The target is a GRAM domain-containing protein from Clupeocephala.

Target sequence: MCKYITLLPCDWLRNSKQPPVPTYKQRLEDFKKLFKELPETERLLVDYPCALQRDILLQGRIYLSVNWVCFYSNVFRGTKITLTLKNITNMTREKTARFIPNAIQICTSTDKFFFTSFSAREKSYREFSRMWENTLLGKVRPCFTHLLLPATAHCPNRYSTRVYVQH

Starting binder sequence: MTFEEKLEEKEKILKMPYESKKEAVLVMQDVLLMMFNEFYDYYYYYKYNNDEVKKELKFLKDRKNIQRLLRIAEEQEEKFEKQ

Predicted complex (target, then binder):
Amino acid sequence: MCKYITLLPCDWLRNSKQPPVPTYKQRLEDFKKLFKELPETERLLVDYPCALQRDILLQGRIYLSVNWVCFYSNVFRGTKITLTLKNITNMTREKTARFIPNAIQICTSTDKFFFTSFSAREKSYREFSRMWENTLLGKVRPCFTHLLLPATAHCPNRYSTRVYVQH
Amino acid sequence: MTFEEKLEEKEKILKMPYESKKEAVLVMQDVLLMMFNEFYDYYYYYKYNNDEVKKELKFLKDRKNIQRLLRIAEEQEEKFEKQ
């Protein structure tokens, strides 16, 4: 048995007619069950199947809510990631294996997460980056706190709004 | 690009002569997951919002093509296990 291929979600391919279609209500319920630590009022916006790159690709699902980006994979013991949009420092379009343009990297000050295997990566990226940029704009209007951005530093991600601090 | 054209492109990628087992496994897994994710999202949303017999026939065709892609990936992985 090929161990890497057996991690694929094969049940839908093997036995049945088309997969069942979950409603938004069902997806929201699944989201809340998976991420109970989030505020009960948190509203799910979109969710996509994708994989998290570790030693192997962990198939799972990424969720965008009003204030959070979350990921869950049930491969092995399960992997759960929760990030506030305001703590994301960088979000970039990426290529898997240097040539497959189906990945998004999301960074915080302490971590980098490489999400890949998106079927429509550009659509997902635009939705995620738009919400992230809106969070950044709502966070900062003219402000004089130099600790956010040193005078010589700027974010290399051209797809996001920079926050500039003036003294 | 049609789903069939995307599958053909992915077949070519799977059959490339990769020198590294790590790279070959990463590419195989990514390509299969990408096509599975496209298939799932397409029929998940599309069936819900588009109720047509034409969609049923295309679903069966697309599933069959993805199953073929999976068999090709299994054959390539077996070759690496023997090296």

All structures and outcomes described here are computed predictions, and none comes from an experiment.

The first design changes the binder's leucine 26 to phenylalanine. Leu26, in helix 2, rests against the target's Leu57, Thr96 and Ala97. The swap is disfavored by the calculation, and the starting binder remains the best design so far. The ring keeps Leu57 but trades Thr96 and Ala97 for Asp55 and Ile56, which suggests that in this setting it does not fit where the leucine sat.

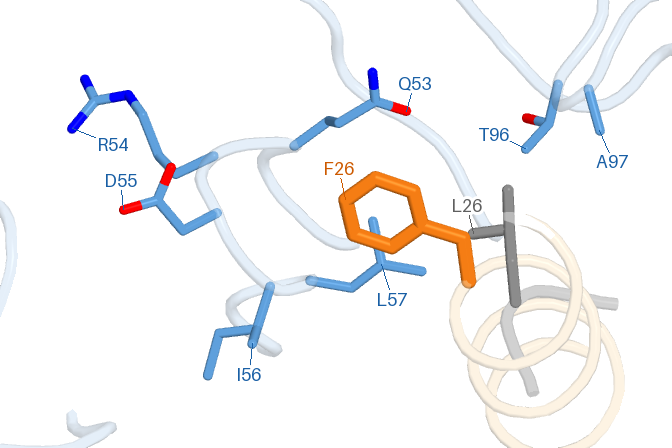
Leucine 26 to phenylalanine near target Leu57, Thr96 and Ala97, with the old side chain gray, the new one orange and target residues blue. The close-ups each come from a single predicted structure, whose polar contacts are dashed; the text goes by what most predictions agree on, which may be fewer bonds.

The second design combines glutamine 29 to glutamate, arginine 63 to histidine, glutamine 67 to methionine and glutamate 77 to aspartate. Gln29 hydrogen-bonds to the backbone of target Leu57. In helix 3, Arg63 and Gln67 engage target Leu13, and Glu77 touches target Cys2. Predicted binding is essentially unchanged, and the swaps are dropped. Glu29 still touches Leu57 without the hydrogen bond, while the other new residues make no lasting contact. The binder shifts, and its Glu19 gains a salt bridge to target Arg98, possibly offsetting the losses.

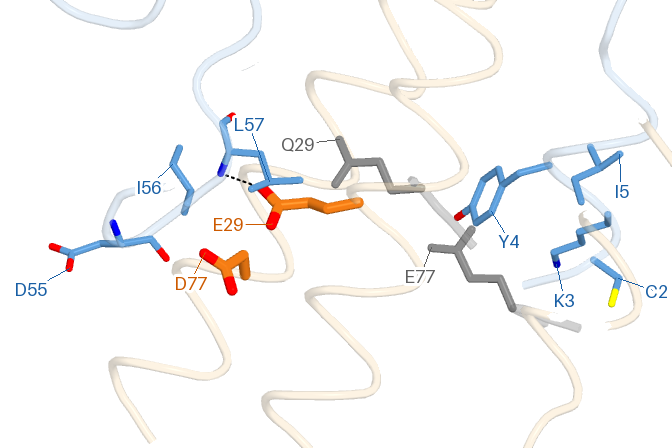
Glutamine 29 to glutamate and glutamate 77 to aspartate, with target Cys2, Tyr4 and Leu57.

Next come aspartate 30 to valine, phenylalanine 36 to methionine, tyrosine 43 to arginine and tyrosine 48 to aspartate. Asp30 touches target Thr96 and hydrogen-bonds to Asn102, Thr116 and Ser117. Phe36 lies on the target's Pro9 and Trp12, Tyr43 on its Gln18 and Tyr48 on its Val21. This is a better predicted binder and becomes the best design so far. Val30 keeps only Thr96, Met36 adds Gln59, Arg43 grazes Gln18 and Val21, and Asp48 has no stable partner. Sparing Asp30 the cost of burying its charge may outweigh the lost hydrogen bonds, but no swap can be credited alone.

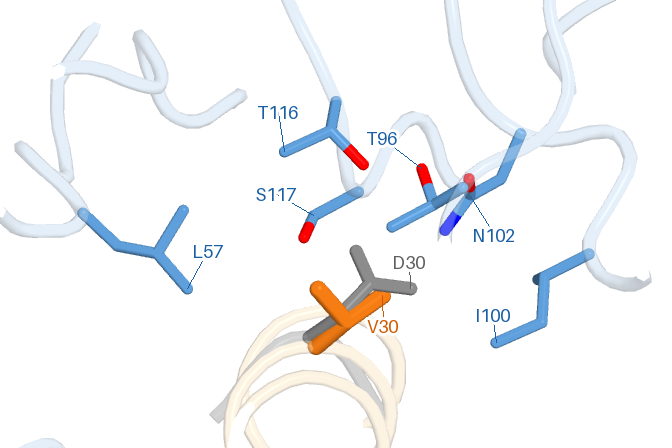
Aspartate 30 to valine, with target Thr96, Asn102, Thr116 and Ser117.

The fourth design changes glutamate 19 to isoleucine, at a binder loop position that now forms a salt bridge with target Arg98. The predicted effect is strongly negative, and Glu19 stays. The model cannot place this binder with confidence, so its contacts are unknown. A branched, hydrophobic side chain may be ill suited to this loop beside a charged partner.

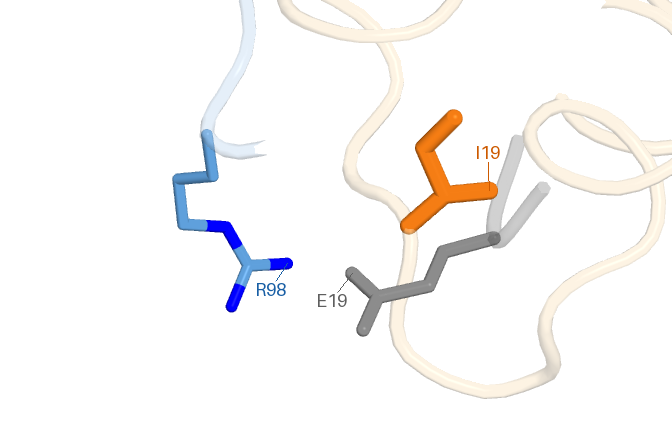
Glutamate 19 to isoleucine, beside target Arg98.

The same position is revisited with glutamate 19 to lysine, joined by methionine 36 to lysine, tyrosine 40 to glutamate and arginine 63 to glutamate. Glu19 pairs with target Arg98, and Met36 touches the target's Pro9, Trp12 and Gln59. Tyr40 only grazes target Trp12 and Pro49, as Arg63 does Leu13. The calculation shows no clear preference, so the best design so far stands. Lys19 lies against Arg98 despite their like charges, Lys36 keeps Pro9 and Trp12, and Glu63 still grazes Leu13. Glu40 meets Pro49 and forms a possibly compensating salt bridge with target Arg61. Position 19 may need a long polar side chain more than a negative charge.

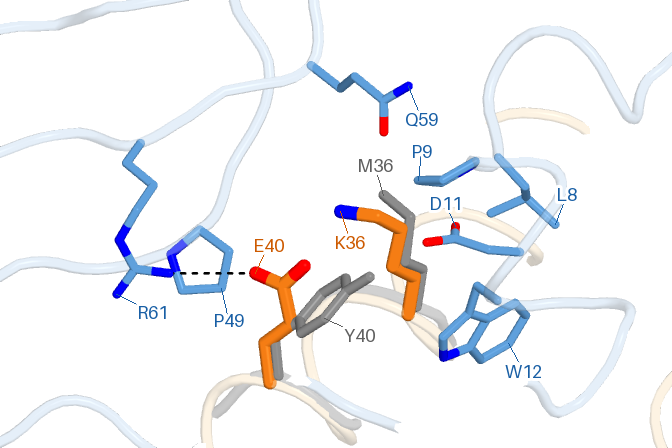
Methionine 36 to lysine and tyrosine 40 to glutamate, with target Pro9, Trp12, Pro49 and Arg61.

The sixth design changes glutamate 23 to alanine in helix 2, where Glu23 also forms a salt bridge with target Arg98. The swap is predicted to diminish binding and is not kept. Ala23 makes no steady contact with the target. Losing the charge pair is the likely cost, and a new backbone hydrogen bond between binder Val30 and target Ser117 apparently does not repay it.

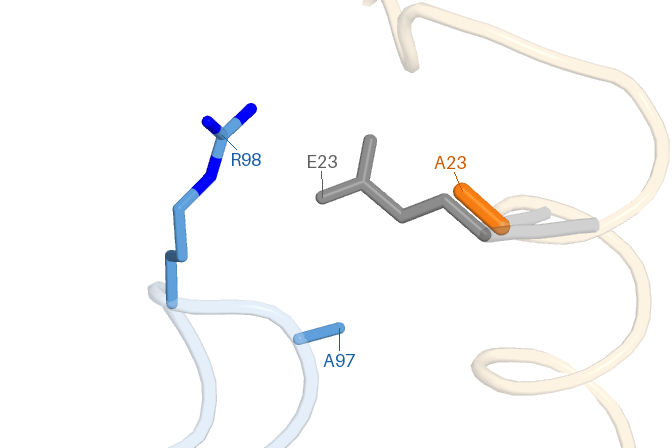
Glutamate 23 to alanine, with target Ala97 and Arg98.

One helical turn along, valine 27 to tryptophan replaces a small side chain that sits against target Ile100. The result is a much poorer predicted binder, and Val27 is retained. No reliable complex emerges. The indole ring is probably too large for the space beside this target loop.

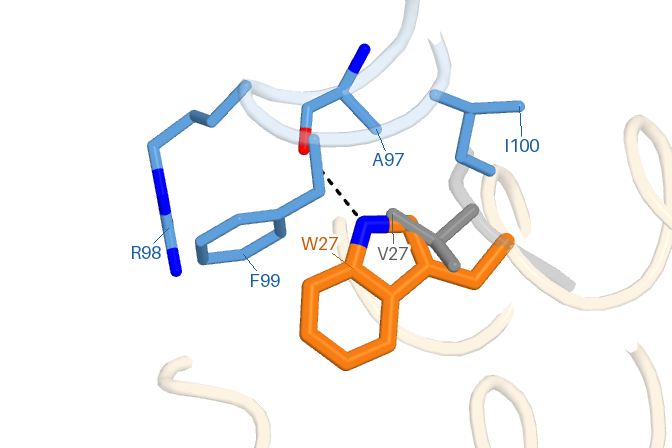
Valine 27 to tryptophan, with target Phe99 and Ile100.

The eighth design makes the swaps methionine 28 to glutamine, arginine 43 to valine and lysine 61 to phenylalanine. Met28 touches target Tyr4, Arg43 brushes the target's Gln18 and Val21, and Lys61 contacts its Gln18. The calculation strongly disfavors the set, which is discarded. The binder's position is too uncertain to show new contacts. Weaker packing on Tyr4 or a less stable helix 2 could be responsible, but the swaps cannot be separated.

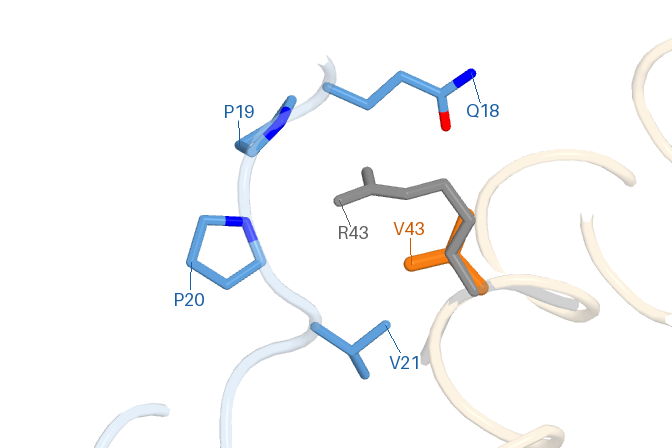
Arginine 43 to valine near target Gln18 and Val21, with the variant laid onto the earlier design's pose.

The following design changes methionine 16 to tyrosine, leucine 60 to tyrosine and lysine 61 to tyrosine. Met16, in a binder loop, lies on target Phe99, while Leu60 lightly touches target Trp12 and Lys61 meets target Gln18. The predicted effect is negative, leaving the best design so far in place. Tyr16 keeps Phe99, Tyr60 finds no regular partner, and Tyr61 moves to target Leu13. The rings seem to add bulk with little extra packing, though the contacts do not identify a culprit.

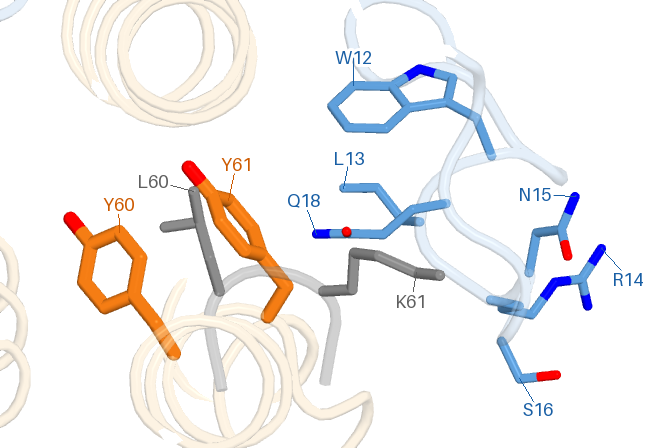
Lysine 61 to tyrosine and leucine 60 to tyrosine, with target Trp12, Leu13 and Gln18.

The tenth design changes glutamate 77 to glutamine. Glu77, in helix 3, now forms a salt bridge with target Lys3 and a hydrogen bond with target Tyr4. The swap is favored by the calculation and is carried forward. Gln77 simply rests against Tyr4, and binder Phe59 gains a contact with target Ser16. These contacts do not readily explain the gain, although the salt bridge appears dispensable.

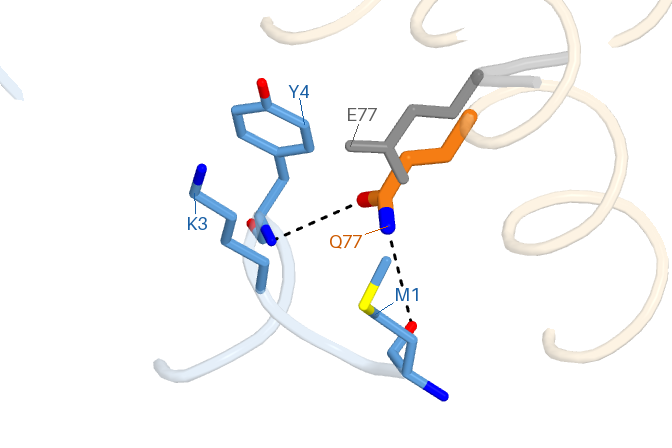
Glutamate 77 to glutamine near target Lys3 and Tyr4, with the old binder laid onto the new pose.

Lysine 6 to arginine, glutamine 29 to leucine and glutamate 56 to arginine are then tested together. Lys6 has no consistent target contact, Gln29 hydrogen-bonds to the backbone of target Tyr4 and touches Leu57, and Glu56 grazes target Gln18. The design is a poorer predicted binder and is set aside. Neither arginine engages the target, and Leu29 lies on Tyr4 with no hydrogen bond. Binder Ile13 also moves from target Phe99 to Ile100. Position 29 may prefer a polar side chain, though that swap is not isolated.

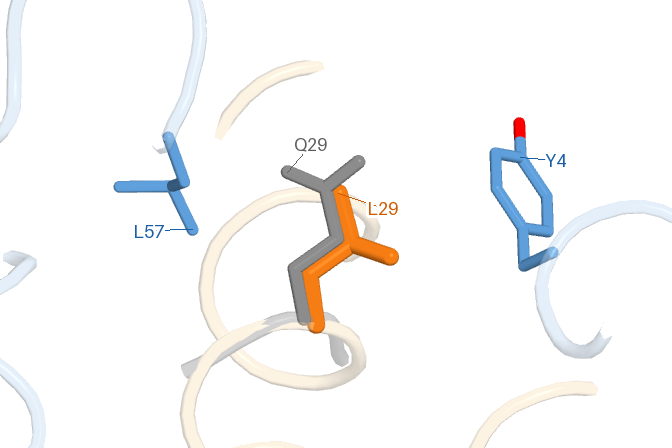
Glutamine 29 to leucine, with target Tyr4 and Leu57.

The twelfth design combines isoleucine 13 to leucine, leucine 32 to valine and alanine 73 to glutamine. Ile13, in helix 1, contacts target Phe99. Leu32 sits against the target's Ile5 and Leu8, and Ala73 just reaches its Ile5. These swaps are predicted to diminish binding sharply, and none is kept. The model finds no dependable placement for the binder. Shortening Leu32 while enlarging Ala73 may disturb the fit around Ile5, but the swap at position 13 could also contribute.

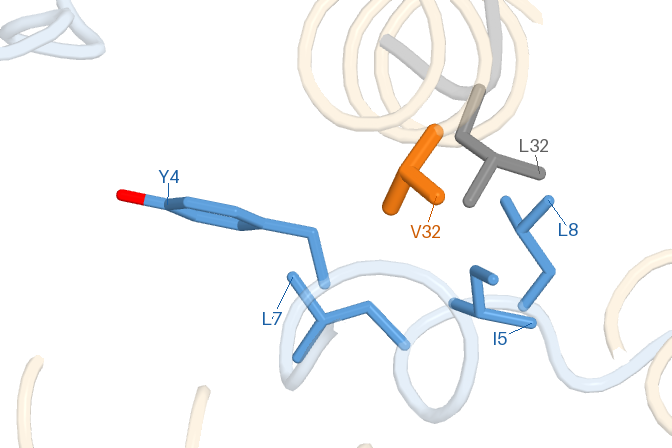
Leucine 32 to valine, with target Ile5 and Leu8.

The next design changes methionine 34 to glutamine in the middle of helix 2, where Met34 touches the target's Ile100, Asn102 and Ser117. The predicted effect is positive, making this the best design so far. Gln34 stays against Asn102 and Ser117 and hydrogen-bonds to Asn102 and the backbone of target Phe118. Binder Val30 and Asp41 also gain hydrogen bonds, to target Ser117 and Ser119 respectively. The amide probably suits this polar patch because it matches methionine's reach while satisfying groups that methionine only covers.

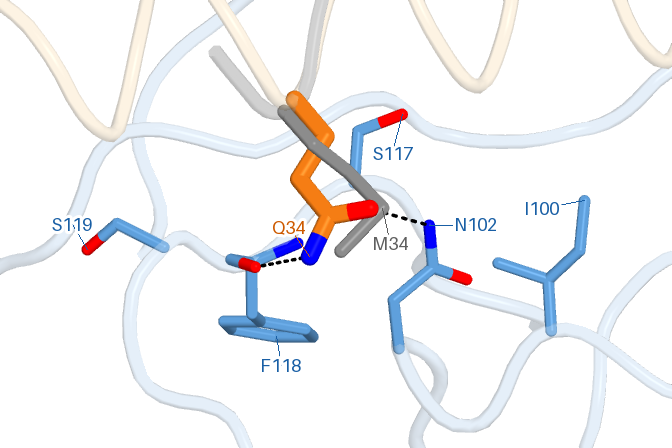
Methionine 34 to glutamine, with target Asn102, Ser117 and Phe118.

The fourteenth design changes methionine 16 to leucine, at the loop position that lies on target Phe99. The predicted effect is neutral, and Met16 stays. Leu16 keeps the same contact, suggesting that either aliphatic side chain can cover the ring.

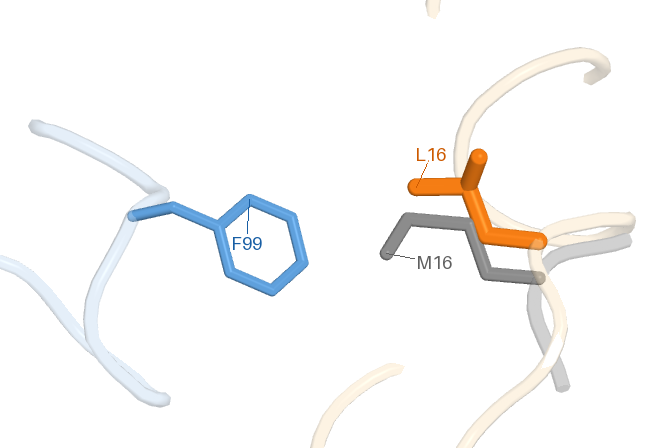
Methionine 16 to leucine, beside target Phe99.

Another design groups valine 25 to leucine, leucine 26 to phenylalanine and glutamine 29 to asparagine in helix 2. Val25 and Gln29 touch target Tyr4, with Gln29 also hydrogen-bonding to its backbone, and Leu26 contacts target Leu57. The combination is predicted to boost binding, and all three swaps are adopted. Leu25 has no lasting contact, Phe26 spans the target's Gln53, Leu57 and Thr96, and Asn29 meets its Leu7. Binder Tyr44 gains target Arg27, while binder Glu23 and Glu81 lose their salt bridges to target Arg98 and Lys3. Phe26 sits differently than in the first design, so the neighboring or intervening swaps may have made room for it. Its own share of the gain is unknown.

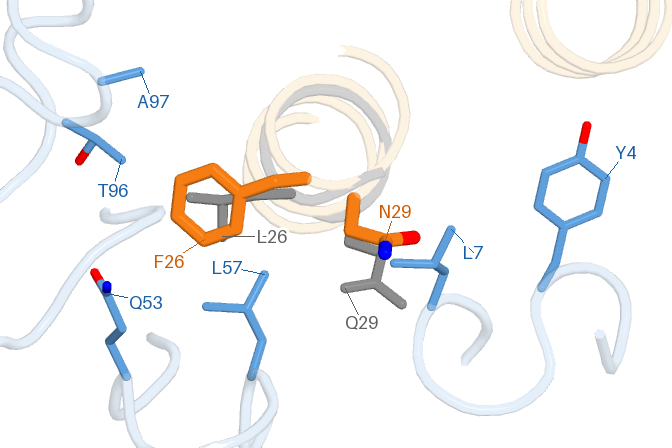
Leucine 26 to phenylalanine and glutamine 29 to asparagine, with target Tyr4, Leu7, Gln53, Leu57 and Thr96.

The sixteenth design changes phenylalanine 39 to isoleucine, where Phe39 lies against target Trp12. The calculation rates it about level with the best design so far, and Phe39 is kept. Ile39 also touches Trp12, while nearby contacts are both gained and lost. Hydrophobic cover, rather than an aromatic ring, appears sufficient here.

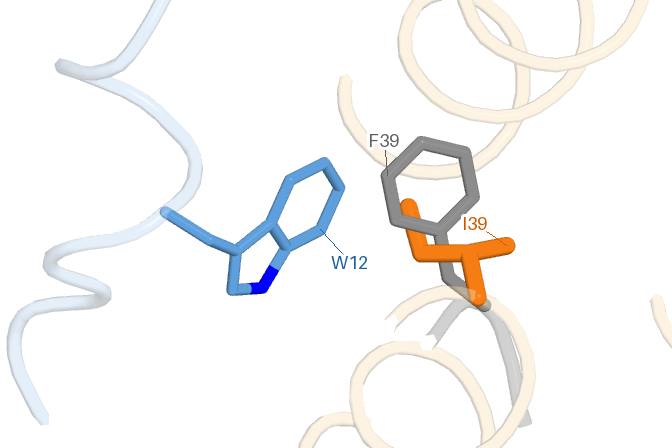
Phenylalanine 39 to isoleucine, beside target Trp12.

A further design changes lysine 6 to phenylalanine, leucine 7 to lysine and glutamate 38 to arginine. In helix 1, Lys6 brushes target Ser119 and Leu7 has no steady target contact, while Glu38 in helix 2 rests on Ser119. Predicted binding falls steeply, and the swaps are rejected. Phe6 and Lys7 do not engage the target, and Arg38 keeps Ser119. The binder shifts, its Arg43 losing target Gln18 and Pro19 and its Tyr44 losing target Val21. The charge reversal or altered packing of helix 1 may drive this movement.

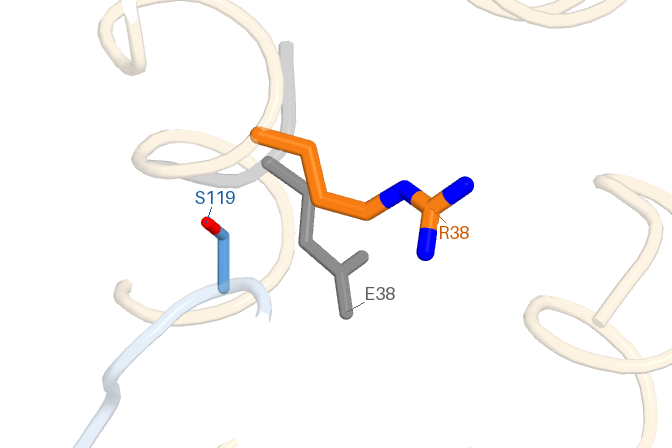
Glutamate 38 to arginine, beside target Ser119.

The eighteenth design changes methionine 16 to histidine, again at the contact with target Phe99. The swap is disfavored by the calculation and is not kept. His16 no longer holds Phe99, the binder shifts, and its Tyr44 loses target Arg27. Since leucine is tolerated here, the likely problem is that a small polar ring covers Phe99 poorly.

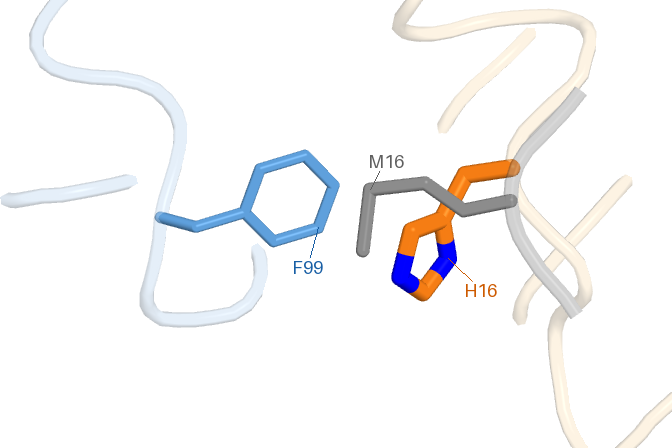
Methionine 16 to histidine, beside target Phe99.

The best design overall is the fifteenth, a far better predicted binder than the start, with a confidently modelled interface. It carries Leu25, Phe26, Asn29, Val30, Gln34, Met36, Arg43, Asp48 and Gln77.

Final binder sequence: MTFEEKLEEKEKILKMPYESKKEALFVMNVVLLQMMNEFYDYRYYYKDNNDEVKKELKFLKDRKNIQRLLRIAEEQQEKFEKQ

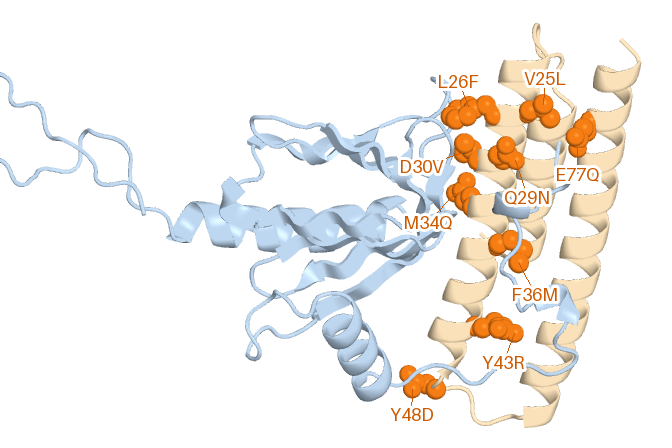
The final complex, with the target pale blue, the binder pale orange and side chains that differ from the start as orange spheres.

Against this target, the predictions favor a binder whose second helix carries most of the interface. Its hydrophobic Phe26, Val30 and Leu33 gather around target Leu57, although the benefit of the ring seems to depend on its surroundings. Polar side chains suit the target's Asn102, Gln59 and Ser117 to Ser119, where binder Gln34, Asn37 and Asp41 form hydrogen bonds. Glutamine at position 34 is the best-explained single gain, and neutral glutamine is also preferred to glutamate at position 77.

The target's aromatic rings call for hydrophobic cover. Binder Ile13, Met16 and Tyr18 supply it at Phe99, and Met36, Phe39 and Ile66 at Trp12, with leucine acceptable at 16 and isoleucine at 39. Binder Arg43, Tyr44 and Phe59 extend the interface along the target loop from Lys17 to Pro22.

The calculation disfavors tryptophan at binder position 27, histidine at 16, isoleucine at 19 and alanine at 23, although the final design no longer needs the Glu23 salt bridge. The steep predicted losses from grouped swaps involving Ile13, Met28, Leu32 or Glu38 argue for caution at those positions, without establishing that any one is essential.